The starting design is a 117-residue nanobody directed at an N-acetyltransferase domain-containing protein from Burkholderiaceae. All structures and binding effects described here come from computation, not experiment.

Target sequence: MRVLVFKDRCDRVIQIELDVDCTRAVAYHHGEPVGELGIEIDASGADGSASLANLFVEPAYRRSGIAHTMLTYASREIGHSINVDRPSSHGSPEFESLCRCLAVEGAVIFN

Starting design: QVQLVESGGGLVQPGGSLRLSCAASRSISRFISMGWYRQAPGKERESVASHTSGGNTIYADSVKGRFTISRDNAKNTVYLQMNSLKPEDTAVYYCTTVEFGRFARSWGQGTQVTVSS

Structure prediction before any mutation:
Amino acid sequence: MRVLVFKDRCDRVIQIELDVDCTRAVAYHHGEPVGELGIEIDASGADGSASLANLFVEPAYRRSGIAHTMLTYASREIGHSINVDRPSSHGSPEFESLCRCLAVEGAVIFN
Amino acid sequence: QVQLVESGGGLVQPGGSLRLSCAASRSISRFISMGWYRQAPGKERESVASHTSGGNTIYADSVKGRFTISRDNAKNTVYLQMNSLKPEDTAVYYCTTVEFGRFARSWGQGTQVTVSS
Repeated sequence: MRVLVFKDRCDRVIQIELDVDCTRAVAYHHGEPVGELGIEIDASGADGSASLANLFVEPAYRRSGIAHTMLTYASREIGHSINVDRPSSHGSPEFESLCRCLAVEGAVIFN
Repeated sequence: QVQLVESGGGLVQPGGSLRLSCAASRSISRFISMGWYRQAPGKERESVASHTSGGNTIYADSVKGRFTISRDNAKNTVYLQMNSLKPEDTAVYYCTTVEFGRFARSWGQGTQVTVSS
């Protein structure tokens, strides 16, 4: 289990637990889960890719940097960008803005 | 939906011990949180102890050093060992879980713990 601790924009101490395979991350506040990130790894070896499978943050914890940090941390630990399909899974303006920011930073490939 | 079945509650004298059990209907390896809450009469439900997916344990200040949360993955069971019980520990104790992917909290029916002379 890999662990990152940081303060969000509301000064809450957030702990992110990323599994050894880098396929699941969970954000905790005072031991309570407040967000999760699922990543699908293409293990074929030919393409060697990671894709966003799911992302959720509790409404009270949104817009505080938790989703950004989970994706950045996962991308760093995987060693390459995470592919995000644009049209169907996560169509909010907030999510789109997040993915554009992460794409500039190199954590996400936003298709 | 996961089913949670608590057992082990009862009446005990101050200073005594109880061990609560929570059997889950699915593998607990998928759970990102497993824990215990309690609700005393006239009070709001409060967190007592929890276990993160990475093995981190969190306790309420009022139970630290007296209560221990543990799990047995082979039995799909979570335990709460309660030592040095006090009258203020009297409550209904609920097992609760959050499952990865669904991010949905499930609750047991609760088990009564009464600490009284």

Residues are numbered sequentially along each chain, not by an antibody scheme. The nanobody lies across a surface formed mostly by target strands. In CDR1, Ile32 and Ser33 rest on target Pro33, Ile32 also contacts target Val26 and Tyr28, and Arg30 sits near the like-charged target Arg24. In CDR2, Thr52, Ser53 and Gly54 hydrogen-bond to target Glu17, with Ser53 also bonding to Tyr28. In CDR3, Phe100 and Phe103 cover the target strand around Glu36, the Gly101 backbone bonds to that glutamate, and Arg105 forms a salt bridge with target Glu32.

Each round modifies the parent, meaning the best design so far, and is compared with it.

## Round 1: Ser53Ala

The Ser53Ala variant is predicted to bind the target more strongly than the parent. Removing this CDR2 hydroxyl eliminates side-chain hydrogen bonds to target Glu17 and Tyr28 but preserves the backbone bond to Tyr28. The lost bonds do not explain a gain, although the hydroxyl may not have repaid the cost of shedding its water. Ala53 is carried forward.

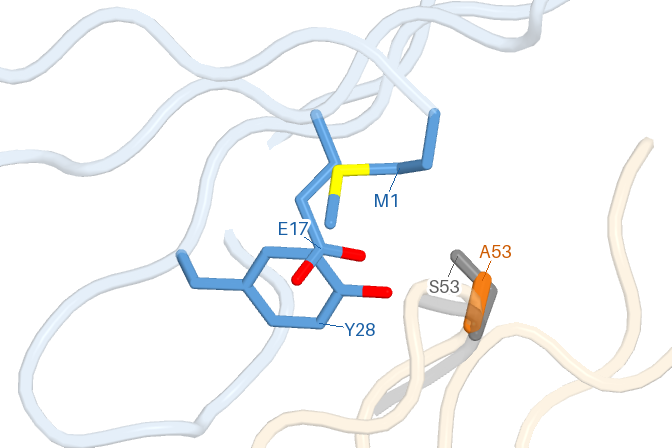
Ser53Ala near target Glu17 and Tyr28, with the old side chain gray, the new one orange and target residues blue. Only one of the repeated predictions is pictured each time, with dashes for its possible hydrogen bonds; a bond that most other predictions lack is treated as absent in the text.

## Round 2: Phe100Met/Phe103Leu

Phe100Met/Phe103Leu is a predicted gain for binding. In CDR3, Met100 keeps the phenylalanine's contacts with target Arg24 and Glu36 but gives up Val26, Leu37 and Gly38. Leu103 still covers target Pro33 through Glu36, Phe56 and Glu58, and adds a backbone hydrogen bond to Glu36.

Binder Arg102 now also bonds to Glu36 through its backbone and lies against target Phe56. Framework Tyr37 gains a hydrogen bond to target Glu32, and the like-charge approach of binder Arg30 to target Arg24 disappears. The smaller side chains may let CDR3 settle closer to the strand, though this round cannot separate their effects. Both are retained.

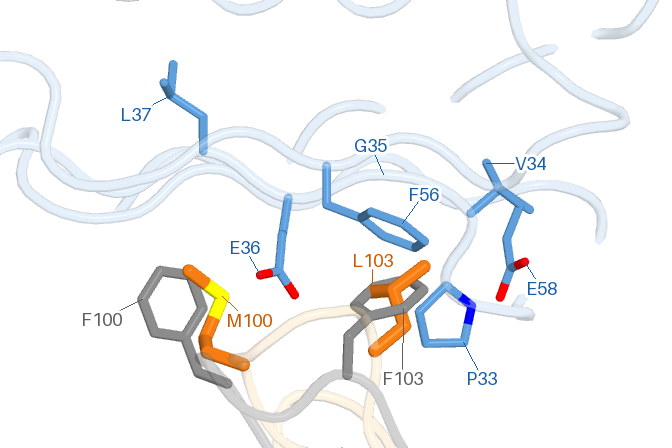
Phe100Met and Phe103Leu beside target Pro33 through Leu37, Phe56 and Glu58.

## Round 3: Ser33Tyr/Leu103Ala

Ser33Tyr/Leu103Ala sharply weakens predicted affinity for the target. Tyr33 extends the CDR1 contact from target Pro33 to Gly31 and Glu32, hydrogen-bonding to the latter. Ala103, however, only grazes target Glu58, and binder Arg102 loses its hold on Glu36 and Phe56. Emptying the space leucine filled is the likelier cause, but a cost from tyrosine cannot be excluded. The parent stands.

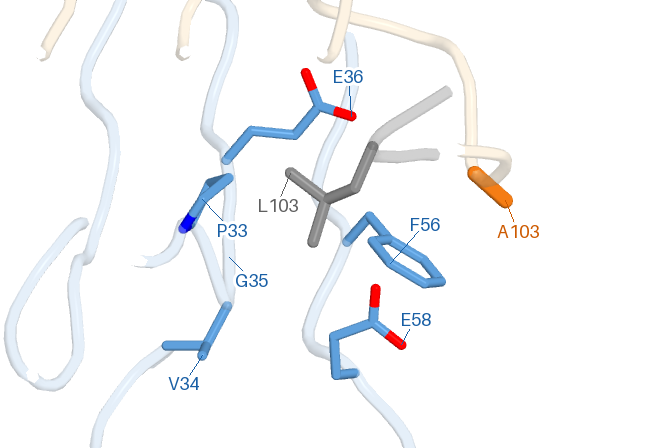
Leu103Ala opposite target Pro33 through Glu36, Phe56 and Glu58.

## Round 4: Ser33Met/Asn56Ser

With Ser33Met/Asn56Ser, the computed verdict for binding is improvement. Met33 rests on target Pro33 as serine did, but offers its ring a larger nonpolar surface. In CDR2, Asn56 only brushed target Gln15 and Glu17, whereas the shorter Ser56 hydrogen-bonds to Gln15. Either change could account for the gain, and both enter the parent.

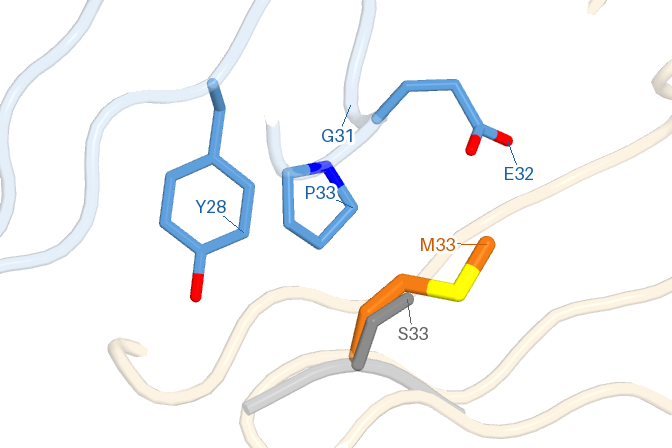
Ser33Met near target Tyr28, Gly31, Glu32 and Pro33.

## Round 5: Arg102Lys

Introduced into the parent, Arg102Lys produces a large loss in predicted binding, and the variant has no reliable placement on the target. Arg102 bonds through its backbone to target Glu36 and lies against Phe56. Lysine preserves the charge, so the flat guanidinium group, which suits an aromatic face, may be what matters. Arginine is kept.

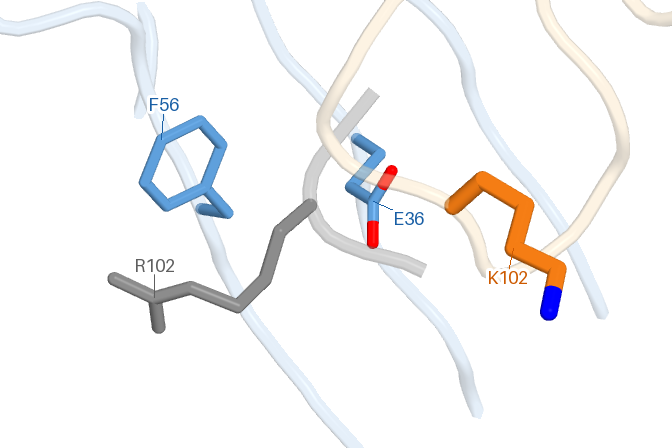
Arg102Lys overlaid on the parent's pose, beside target Glu36 and Phe56.

## Round 6: Leu103Glu

Leu103Glu is expected to weaken binding greatly, and no dependable pose emerges. The leucine occupies a patch that includes nonpolar target Pro33, Val34 and Phe56, bordered by Glu36 and Glu58. A carboxylate here would probably be partly buried and repelled by those glutamates. The substitution is dropped.

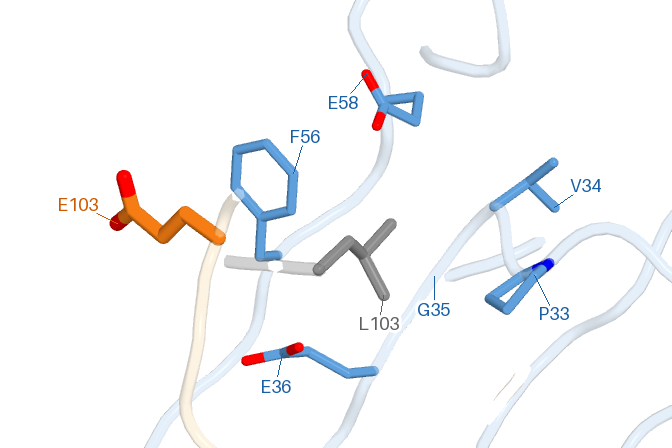
Leu103Glu overlaid on the parent's pose, facing target Pro33 through Glu36, Phe56 and Glu58.

## Round 7: Gly101Lys/Arg102Thr

The Gly101Lys/Arg102Thr variant appears, by prediction, to bind far less strongly than the parent, and its position is uncertain. Both original residues make backbone hydrogen bonds to target Glu36. Lysine restricts the backbone more than glycine, while threonine lacks arginine's reach toward target Phe56. Either could disturb the loop, and neither is adopted.

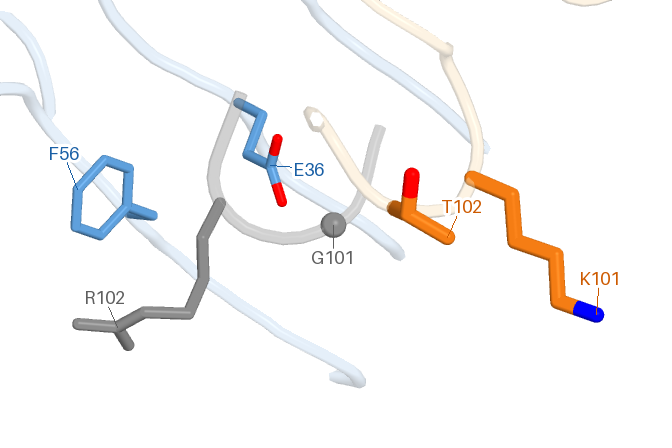
Gly101Lys and Arg102Thr overlaid on the parent's pose, near target Glu36 and Phe56.

## Round 8: Ser50Asp/Thr52Gly

Ser50Asp/Thr52Gly is a large predicted loss for binding, with no well-defined complex. Glycine removes the CDR2 side chain that bonds to target Glu17 and packs against Tyr28. Aspartate puts a charge where Ser50 only skims target His30 and Gly31, on an already acidic surface. The two effects cannot be separated, and the parent is unchanged.

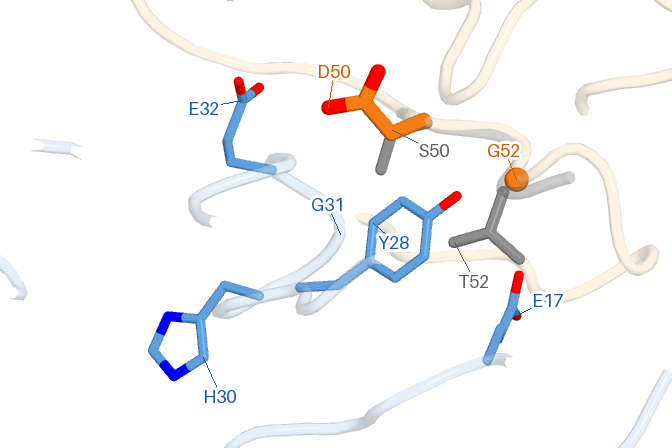
Ser50Asp and Thr52Gly overlaid on the parent's pose, near target Glu17, Tyr28, His30 and Gly31.

## Round 9: Ala53Ser/Leu103Phe

Ala53Ser/Leu103Phe greatly weakens modelled affinity and leaves the pose unresolved. It restores two starting residues, at positions where the parent makes backbone bonds to target Tyr28 and Glu36. The direction agrees with rounds 1 and 2, but the contacts do not explain losing the pose, since the starting design has one with both residues present. Neither reversion is kept.

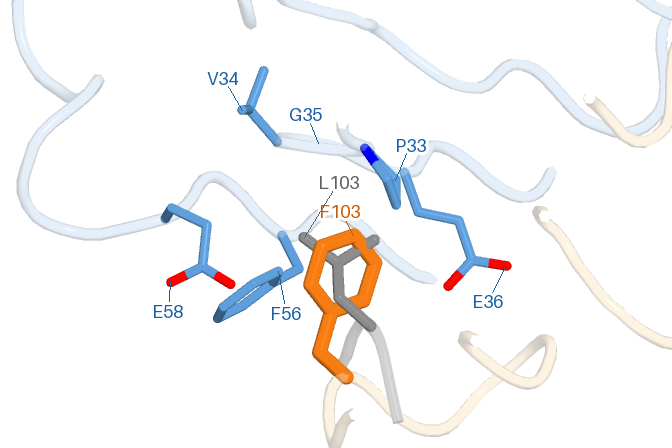
Leu103Phe against target Pro33 through Glu36, Phe56 and Glu58.

## Round 10: Ser56Arg/Leu103Ala

If Ser56Arg/Leu103Ala is introduced, the predicted verdict is severe impairment. Arg56 preserves the hydrogen bond to target Gln15 and adds packing against it, while Ala103 makes no lasting contact with the target. Alanine at 103 is shared with round 3, which points to the missing leucine, although neither round isolates it. The variant is set aside.

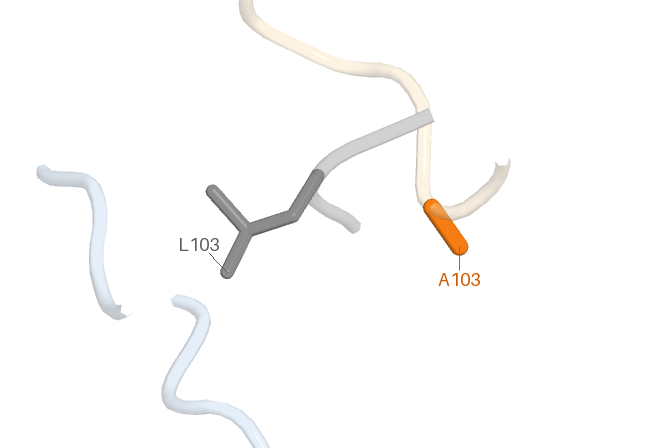
Leu103Ala with the parent overlaid on the variant's pose, and no target residue near enough to be drawn.

## Round 11: Ser50His/Gly101Arg

In the parent, Ser50His/Gly101Arg produces a steep loss in computed binding, and the nanobody cannot be placed with confidence. Histidine may crowd target His30 and Gly31, which the small serine just reaches. Arginine might instead disturb the backbone bond from position 101 to target Glu36. The cause remains open, and both substitutions are discarded.

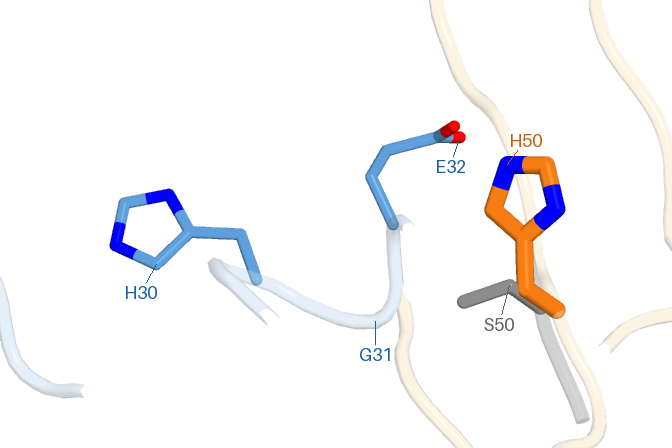
Ser50His overlaid on the parent's pose, beside target His30, Gly31 and Glu32.

## Round 12: Gly101Lys

Gly101Lys is expected to leave binding about as it is. Lys101 keeps the backbone hydrogen bond to target Glu36 and gains no salt bridge. This tolerance suggests that Arg102Thr drove the loss in round 7. It also shifts suspicion toward Ser50His in round 11, though arginine at 101 need not behave like lysine. With no gain, the parent keeps Gly101.

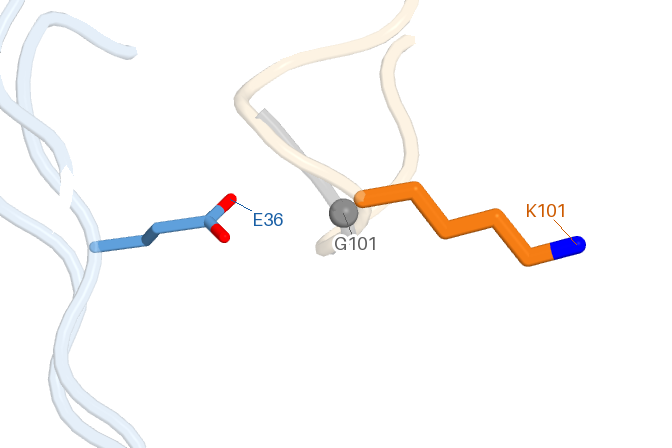
Gly101Lys next to target Glu36.

## Round 13: Leu103Phe

The Leu103Phe variant is modelled to bind much less strongly than the parent. Phenylalanine covers the same target residues as leucine but lacks the backbone bond to Glu36, and binder Arg102 loses both its Glu36 bond and its Phe56 contact. The bulkier ring seems to hold the loop away from the strand. This isolated reversion supports a role for leucine in the round 2 gain, and Leu103 stays.

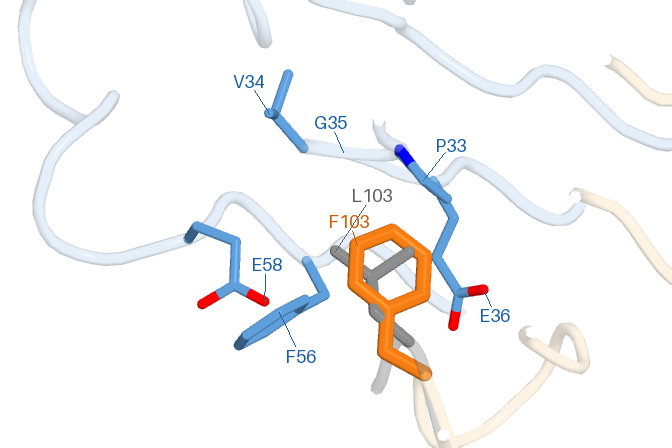
Leu103Phe beside target Pro33 through Glu36, Phe56 and Glu58.

## Round 14: Arg30Tyr/Thr52Ile

Arg30Tyr/Thr52Ile is a major loss for predicted binding and yields no trustworthy pose. Arg30 has only a glancing contact with target Arg24, whereas Thr52 engages Glu17 and Tyr28. Isoleucine is branched like threonine but has no hydroxyl to offer Glu17. Together with round 8, this suggests that the hydroxyl matters, although both rounds include a second change. The parent is retained.

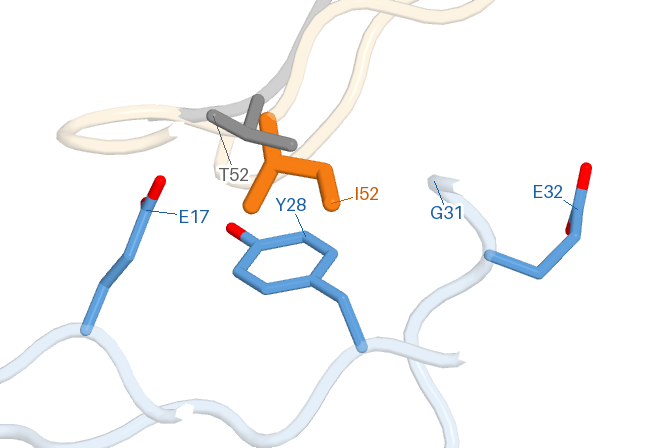
Thr52Ile overlaid on the parent's pose, near target Glu17 and Tyr28.

## Round 15: Met33Lys/Arg105Lys

Met33Lys/Arg105Lys markedly lowers predicted affinity. Lys33 still touches target Pro33 and forms a salt bridge with Glu32, but Lys105 fails to maintain the bridge that arginine made to that same glutamate. Binder Tyr37 also stops packing against Glu32, while binder Arg30 gains a backbone bond to target Arg24. The relocated salt bridge apparently does not replace the original arrangement, and neither substitution is carried forward.

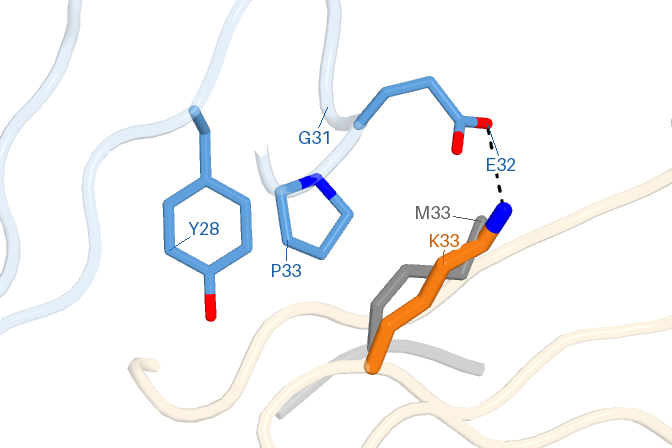
Met33Lys near target Tyr28, Gly31, Glu32 and Pro33.

## Round 16: Met33Ser/Leu103Phe

For Met33Ser/Leu103Phe, the computed verdict is substantial impairment. As in round 13, the backbone bonds from binder residues 102 and 103 to target Glu36 vanish, along with the contact between Arg102 and target Phe56. Ser33 still touches target Pro33, but binder Tyr37 loses its packing on Glu32. Phenylalanine alone gives a large loss, so the cost of serine is unclear. The parent stands.

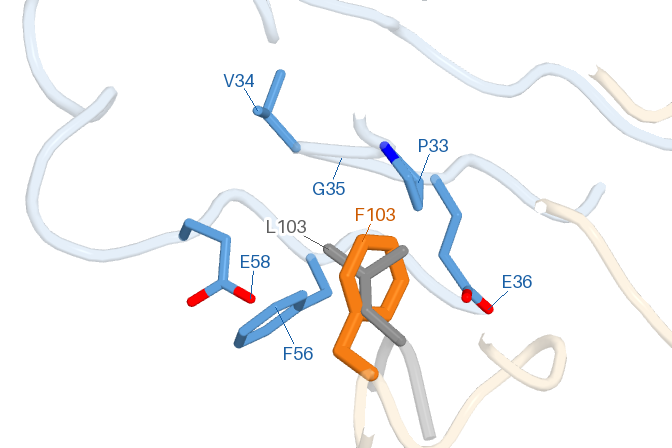
Leu103Phe facing target Pro33 through Glu36, Phe56 and Glu58.

## Round 17: Ile32Val/Met33Phe

Introduced into the parent, Ile32Val/Met33Phe produces a large drop in predicted binding. The shorter Val32 keeps its contact with target Val26 and its backbone bond to Tyr28 but no longer reaches Pro33. Phe33 spreads across target Gly31, Glu32 and Pro33, while binder Tyr37 loses its packing on Glu32 and binder Ile58 leaves His30 and Gly31. The ring may displace its neighbors, but valine could share the cost. Neither is kept.

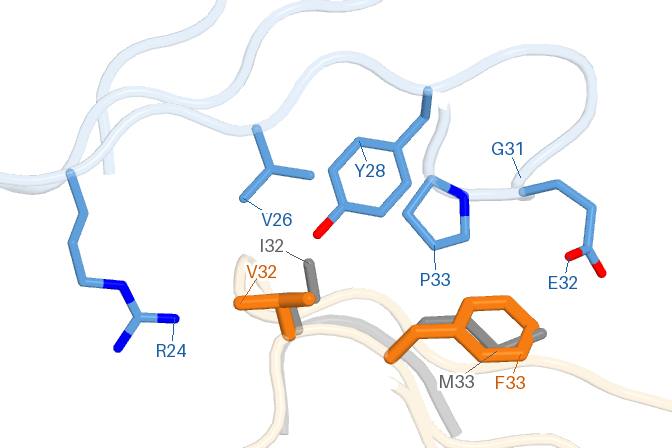
Ile32Val and Met33Phe near target Val26, Tyr28, Gly31, Glu32 and Pro33.

## The final design

The best design is the round 4 variant, carrying Ser33Met/Ser53Ala/Asn56Ser/Phe100Met/Phe103Leu. It is predicted to bind far better than the starting design, with a confidently modelled interface.

Final sequence: QVQLVESGGGLVQPGGSLRLSCAASRSISRFIMMGWYRQAPGKERESVASHTAGGSTIYADSVKGRFTISRDNAKNTVYLQMNSLKPEDTAVYYCTTVEMGRLARSWGQGTQVTVSS

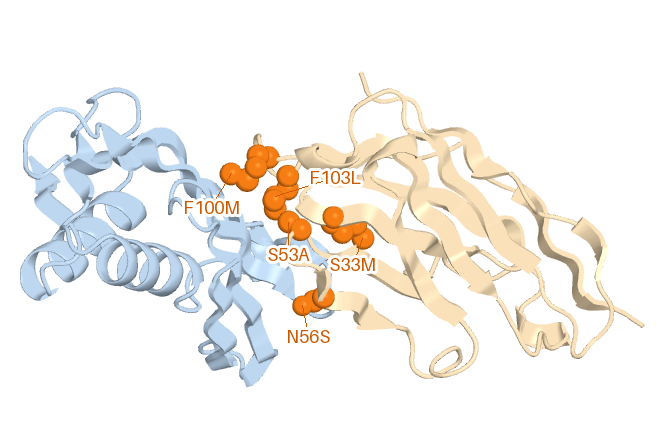
The final complex, with the target pale blue, the binder pale orange and side chains that differ from the start as orange spheres.

The predictions favor a CDR3 whose backbone hydrogen-bonds to target Glu36 from positions 101 to 103. The clearest side-chain preferences are leucine at 103, a medium-sized nonpolar residue for the patch between target Pro33 and Phe56, and arginine at 102, lying against Phe56. Phenylalanine or glutamate at 103 and lysine at 102 are each disfavored alone, and both variants with alanine at 103 fare poorly. Position 101 accepts glycine or lysine, and methionine is accommodated at 100.

In CDR2, the predictions favor small side chains, with alanine at 53 beside target Tyr28. Evidence from paired substitutions also supports serine at 50, threonine at 52 for target Glu17, and serine at 56 for target Gln15. With the same caveat, they favor nonpolar Ile32 and Met33 over target Pro33, and Arg105 for the salt bridge to target Glu32, which framework Tyr37 also engages. Aromatic or charged residues at 33 add local contacts but appear only in variants predicted to bind far worse. Overall, the predictions favor side chains sized to preserve the backbone bonds and neighboring contacts over those that simply touch more of the target.